Substitutions in a minibinder against acyl carrier protein

The target is a bacterial acyl carrier protein: MSVDLDNNAIIRRVAEIVIFELKLQEVTADTFDPDLDLVDELGIDSMDLATIALALQDEYDIEIDEDDYPGLKTISLIAHYIEKRLTGNPSAN

The starting design is a 91-residue minibinder: SPEEELIEEIEEIVEEVRELLEEDIDEAEEFVEELLEEMNAEQRFLLLFLISLKYGRRNPEVRRMVRRLDARYIDPRDSWRLAKRYAPRFR

Modelled complex:
């Protein structure tokens, strides 16, 4: 199984999942601002964010640490976190 | 199991809220808020999660209510921990 995923592909997939789970309209994975704060700017609730995080754990077969979770506020930050988990050495960074 | 017992307890409360949600969303919100004031983090999570799951998909007023109450009563770190514990049971 390859773990060398393209970060842009991860960003796009994360955006797709966010759009699906939140039922967002008038935005696509290609137009979604990856630096938009999902909580503070988009205004999602904590259950929406947790649902997205669960879907991402299943999608990428990773475990999101409770101490890291509060910092995962944007698609970009989430994608970088996922990439670090998939490269097999997330704790070193 | 303790998780199943808590879910059953909260589901009874969700059934009590159902009629209010259908009749008067403002009254339902007041009732739920009074319950949340007396609940611990685990009970709060399950109550709002189950209301959202059962009634929020087809009723925007319920989703807005849940968002308001979540902002006041739910710590995001508790939400992630509890979502990991309970949400798979409802998938």
């Amino acid at each position: 199984m390859s773990v060398d995923l393209d970060n842009n592909a991860i960003i796009r997939r994360v955006a797709e999942i966010v759009i699906f789970e939140l039922k967002l309209q008038e935005v696509t994975a290609d137009t979604f601002d990856p630096d938009l704060d999902l909580v503070d700017e988009l205004g999602i609730d904590s259950m929406d964010l947790a649902t997205i995080a669960l879907a991402l754990q299943d999608e990428y077969d990773i475990e999101i640490d409770e101490d890291d979770y509060p910092g995962l506020k944007t698609i970009s930050l989430i994608a970088h976190y996922i990439e670090k988990r998939l490269t097999g050495n997330p704790s070193a960074n | 199991s303790p998780e199943e017992e808590l879910i059953e307890e909260i589901e009874e409360i969700v059934e009590e809220v159902r009629e209010l949600l259908e009749e008067d969303i403002d009254e339902a919100e007041e009732f739920v808020e009074e319950l949340l004031e007396e609940m611990n983090a685990e009970q709060r999570f399950l109550l709002l999660f189950l209301i959202s799951l059962k009634y929020g998909r087809r009723n925007p007023e319920v989703r807005r209510m849940v968002r308001r109450l979540d902002a006041r009563y739910i710590d995001p770190r508790d939400s992630w921990r509890l979502a990991k514990r309970y949400a798979p049971r409802f998938r």

The target's site combines nonpolar helical residues, including Met47, Ala50, Ala53 and Leu54, with polar Ser46 and acidic Asp45, Asp48 and Glu66. All structures here are computed, and every outcome comes from comparing predicted interfaces, not from measurement. Each trial alters the best binder so far, called the incumbent.

1. What does p.Trp80Met/p.Lys84Trp do in the binder's fifth helix? Trp80 lies against target Ala50, Ala53, Leu54, Gln57, Ile64, Glu66 and Tyr69 and hydrogen-bonds to the Ile64 backbone, while Lys84 forms a salt bridge with target Glu66. The pair is predicted to diminish binding. The variant cannot be placed reliably; losing the hydrogen bond or the charge pair may matter, but neither substitution can be singled out.

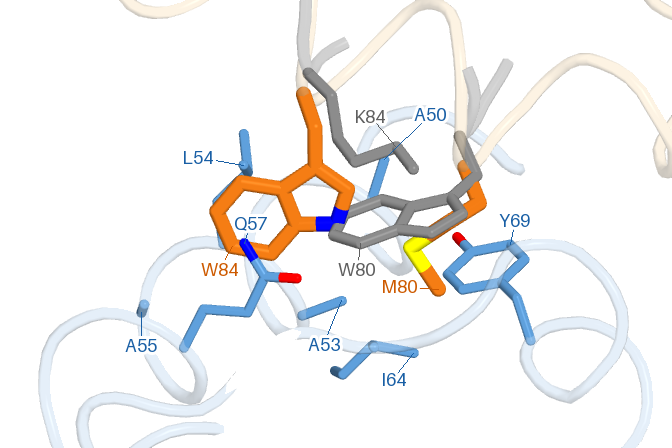
The p.Trp80Met/p.Lys84Trp variant is laid onto the earlier pose, with old side chains gray, new ones orange and target residues, including Leu54 and Ile64, blue. Dashes in these pictures mark polar contacts in a single prediction; a bond that most other predictions lack is treated as absent in the text.

2. How does p.Asp70His fare in the fourth helix, where the aspartate touches target Asp45 and hydrogen-bonds to the backbone and side chain of target Ser46? Predicted affinity falls, and no dependable pose emerges. A bulky imidazole probably cannot reproduce the hydrogen bonds of a short carboxylate.

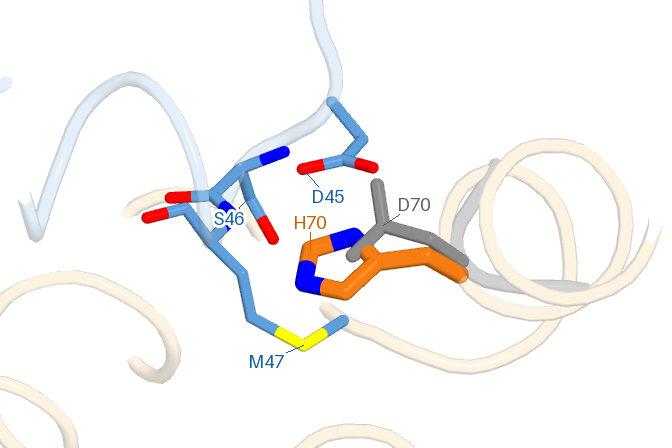
The p.Asp70His variant is laid onto the earlier pose beside target Asp45, Ser46 and Met47.

3. What about p.Asp70Thr/p.Trp80His, which replaces both the partner of target Ser46 and the ring beside target Ile64? This combination is predicted to destabilize the complex. Its placement is uncertain. Both side chains may fall short of the old partners, though their effects cannot be separated.

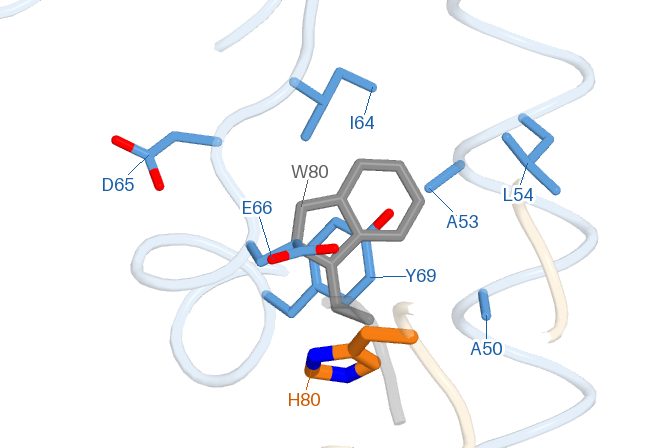
Here p.Trp80His appears with target Ala50, Leu54, Ile64 and Glu66.

4. What happens when p.Trp80Ser alone exchanges that ring, with its broad contact from target Ala50 to Tyr69, for a small polar side chain? Predicted affinity holds about level, and the incumbent stays. Ser80 hydrogen-bonds to target Glu66, and binder Arg57, Ser79 and Ala83 gain contact with target Lys23, Ser46 and Ala50, respectively, while binder Arg91 loses its salt bridge to target Asp58. The new contacts may compensate for the missing ring.

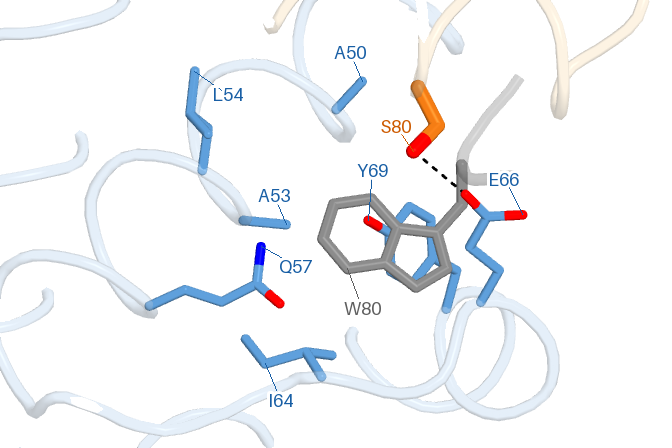
Target Ala50, Leu54, Ile64 and Glu66 are drawn around p.Trp80Ser.

5. Where does p.Arg57Lys/p.Trp80Val lead, changing the same tryptophan along with a loop arginine that grazes target Lys23? Binding is predicted to diminish, with no trustworthy pose. Valine offers neither the indole's surface nor serine's hydroxyl, which might explain this, but the loop substitution could also contribute.

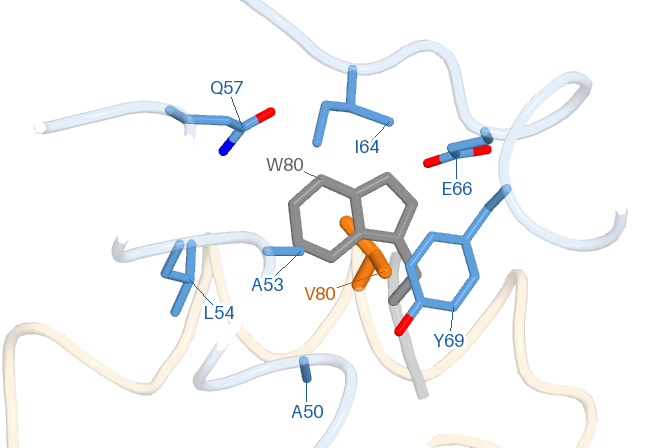
The view shows p.Trp80Val with target Ala53, Leu54, Ile64 and Glu66.

6. Does side-chain length matter opposite target Asp45 and Ser46, where p.Asp70Glu keeps the charge and adds a methylene? Predicted affinity falls, and the new contacts cannot be established. Together with the histidine result, this suggests that the hydrogen bonds to Ser46 depend on aspartate's particular reach.

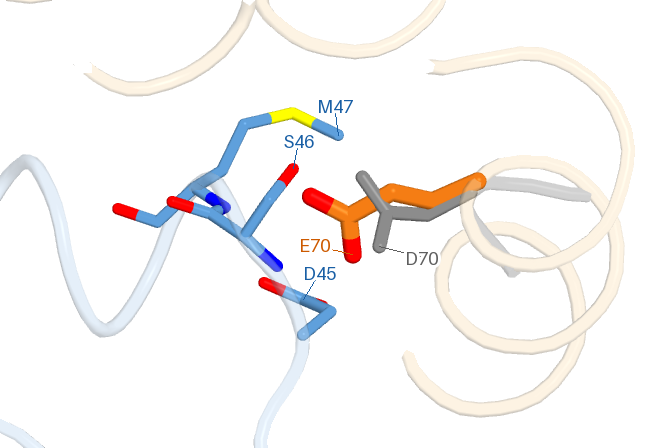
The p.Asp70Glu variant is laid onto the earlier pose near target Asp45 and Ser46.

7. What follows from p.Arg77His, at a fifth-helix position that brushes target Glu66, Asp67 and Pro70? Predicted binding is essentially unchanged, so the starting design remains the incumbent. Histidine keeps only a faint contact with Pro70, and the arginine probably contributes little despite the nearby acids.

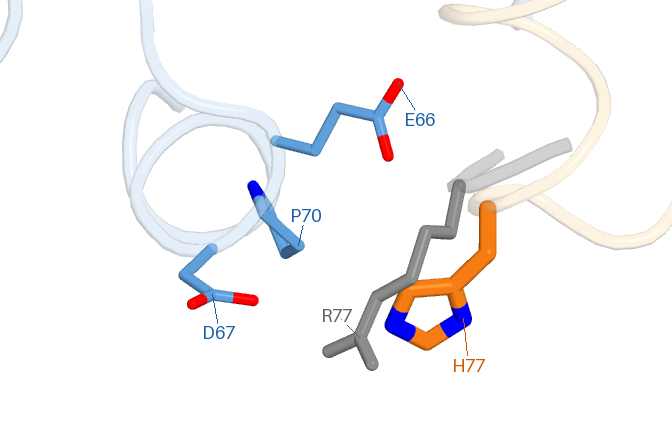
Target Glu66, Asp67 and Pro70 accompany p.Arg77His.

8. What comes of p.Ser52Lys/p.Ala71Lys, in the third and fourth helices, where neither old residue has a lasting target contact? Predicted affinity rises sharply, and the variant becomes the incumbent. Lys52 forms salt bridges with target Asp45 and Asp48, Lys71 finds no steady partner, and binder Ser79 meets target Ser46. Matching the acidic patch with a positive charge is the likeliest explanation, although this trial isolates neither lysine.

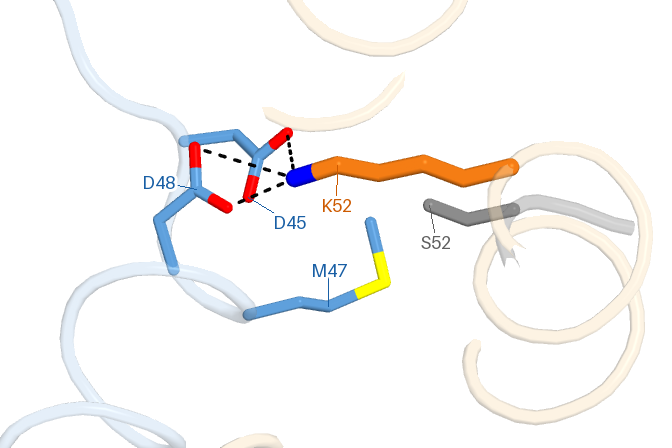
Here p.Ser52Lys is shown with target Asp45, Met47 and Asp48.

9. How does the complex respond to p.Phe49Tyr, which adds a hydroxyl to a third-helix ring resting on target Met47? Its predicted stability hardly moves, and the incumbent stands. Tyrosine rests on Met47 too, so the shared aromatic ring probably supplies the contact.

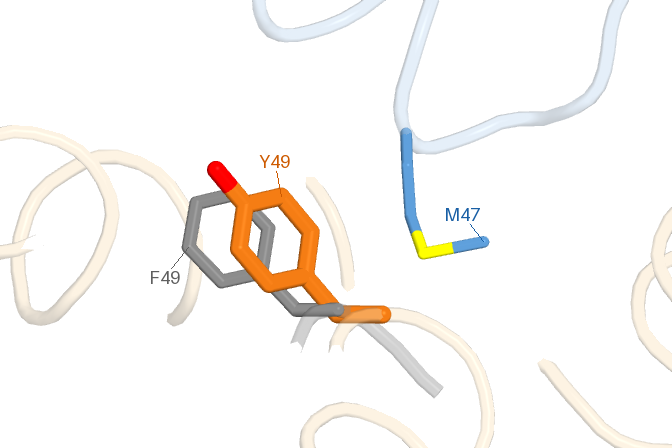
Target Met47 is drawn beside p.Phe49Tyr.

10. And p.Leu48Glu, which puts an acid in place of the neighbouring leucine, also against target Met47? Predicted affinity is about the same, and leucine stays. Glu48 still touches Met47 but brings its negative charge near target Asp45, and binder Arg91 loses its bridge to target Asp58. These contacts do not explain why no penalty appears.

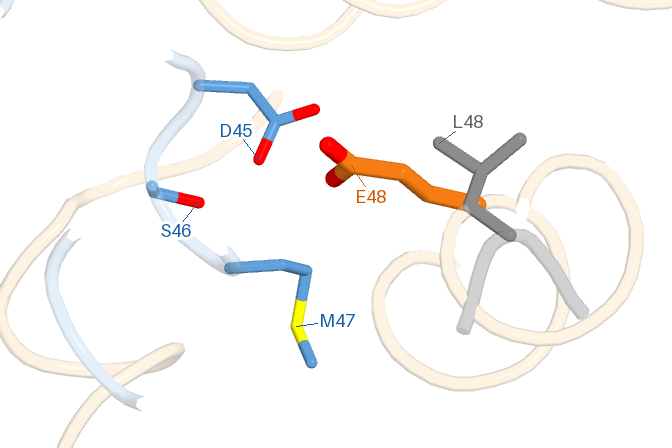
The view shows p.Leu48Glu with target Asp45, Ser46 and Met47.

11. What is the effect of p.Ala87Ile in the fifth helix, where alanine only just reaches target Leu54? It is predicted to boost binding and joins the incumbent. Ile87 settles against Leu54, plausibly burying nonpolar surface that a methyl group leaves open. The salt bridge from binder Lys84 to target Glu66, seen at the start, also reappears, while binder Ser79 loses its contact and hydrogen bond with target Ser46.

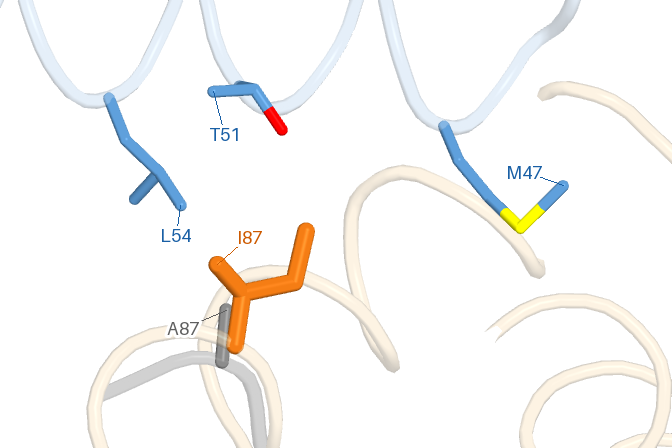
Target Met47, Thr51 and Leu54 are shown with p.Ala87Ile.

12. With Ile87 in place, what does p.Phe49Tyr do at the contact with target Met47? Predicted binding stays level, so phenylalanine is retained. Tyrosine keeps the contact, and binder Ser79 regains its hydrogen bond to target Ser46, apparently to little effect.

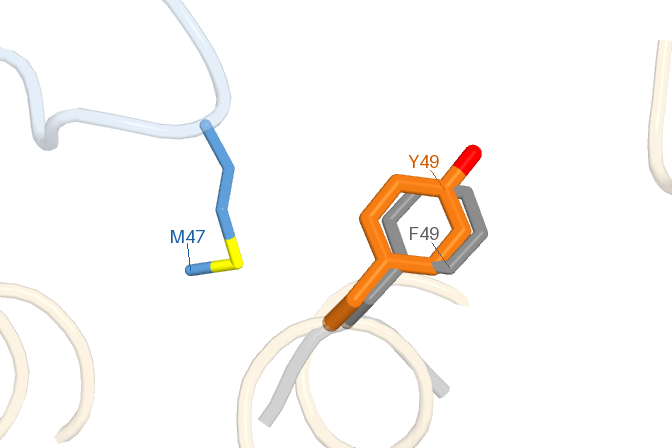
Here p.Phe49Tyr appears next to target Met47.

13. Does p.Asp26Glu matter, at a second-helix position with no regular target partner? The prediction shows no appreciable change in affinity, and the substitution is dropped. Glutamate also stays clear of the target, so its extra length presumably has nothing to act on.

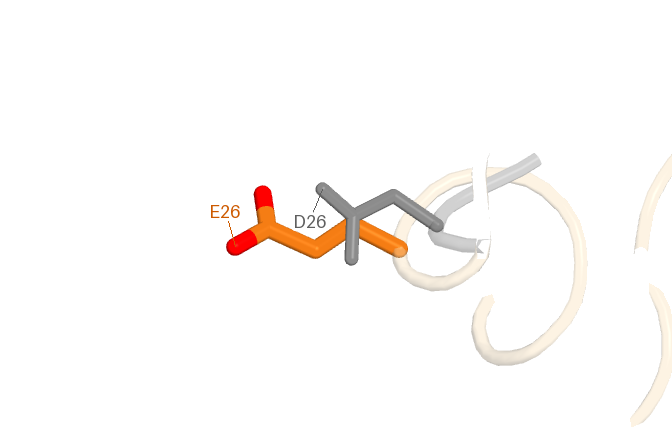
The close-up shows p.Asp26Glu, with no target residue near enough to draw.

14. What of p.Leu21Ile, which moves the branch point of a first-helix side chain lying off the interface? Predicted stability is much as before, and the incumbent holds. Isoleucine likewise makes no lasting target contact and probably fills a similar role within the binder.

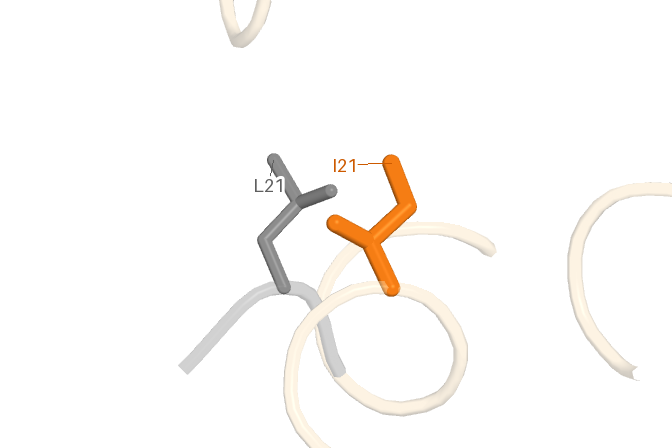
No target residue is close enough to appear with p.Leu21Ile.

15. How do the third-helix neighbours in p.Phe49Tyr/p.Leu50Ile behave together, given that Phe49 touches target Met47 and Leu50 has no steady target partner? They leave predicted affinity roughly where it is, and neither is kept. Tyr49 stays on Met47, Ile50 remains unengaged, and binder Ser79 hydrogen-bonds to target Ser46. The target probably meets much the same surface.

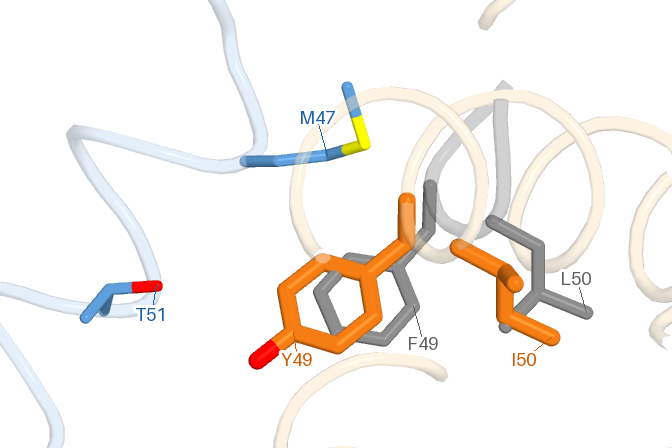
Target Met47 and Thr51 are drawn with p.Phe49Tyr/p.Leu50Ile.

16. What if p.Leu21Ile/p.Phe49Tyr changes both the off-interface leucine and the ring on target Met47? Computed binding is comparable, and the incumbent remains. Ile21 stays apart from the target and Tyr49 keeps Met47, while binder Arg77 meets target Pro70 and binder Ser79 hydrogen-bonds to target Ser46. These additions seem to count for little.

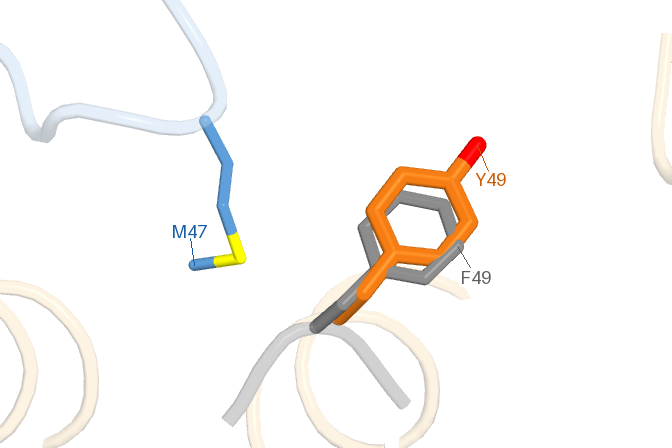
The view shows p.Phe49Tyr and target Met47.

17. What happens when p.Lys52Phe puts an aromatic ring in place of the lysine bridging target Asp45 and Asp48? It is predicted to destabilize the complex severely and is not kept. Phe52 makes no lasting target contact, and binder Leu48 leaves target Met47. A new salt bridge from binder Arg63 to target Asp48 does not make up the loss, supporting the inference that positive charge at position 52 matters.

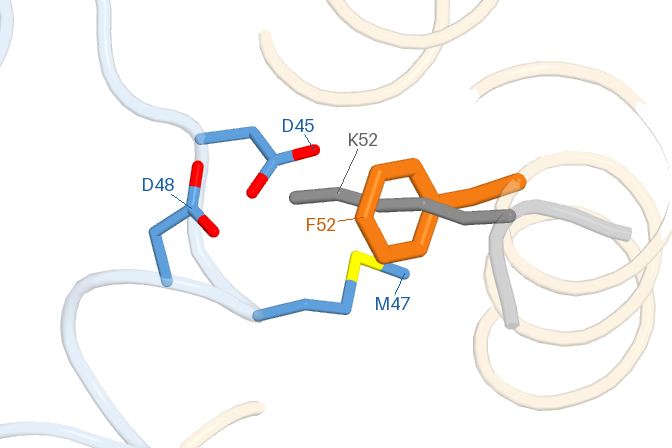
Target Asp45, Met47 and Asp48 are shown around p.Lys52Phe.

The best design carries p.Ser52Lys/p.Ala71Lys/p.Ala87Ile, with a confidently modelled interface and predicted binding far above that of the start: SPEEELIEEIEEIVEEVRELLEEDIDEAEEFVEELLEEMNAEQRFLLLFLIKLKYGRRNPEVRRMVRRLDKRYIDPRDSWRLAKRYIPRFR

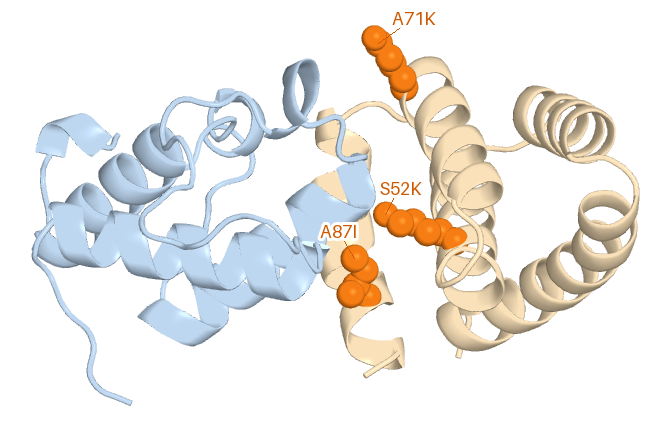
The final complex shows the target in pale blue and the binder in pale orange, with side chains that differ from the start as orange spheres.

What, then, does this target want from a binder? The predictions favor lysine at position 52 facing target Asp45 and Asp48, aspartate at 70 hydrogen-bonding to target Ser46, and a sizeable nonpolar side chain, here isoleucine, at 87 against target Leu54. Binder Phe45, Leu48 and Phe49 cover target Met47, with glutamate tolerated at 48 and tyrosine at 49. Binder Lys71 is carried along without a demonstrated role.

Binder Trp80 supplies broad contact and Lys84 pairs with target Glu66, although serine at 80 is predicted to serve about as well. The predictions argue against histidine or glutamate at 70, against the paired substitutions tried with position 80, and most strongly against trading the charge at 52 for phenylalanine.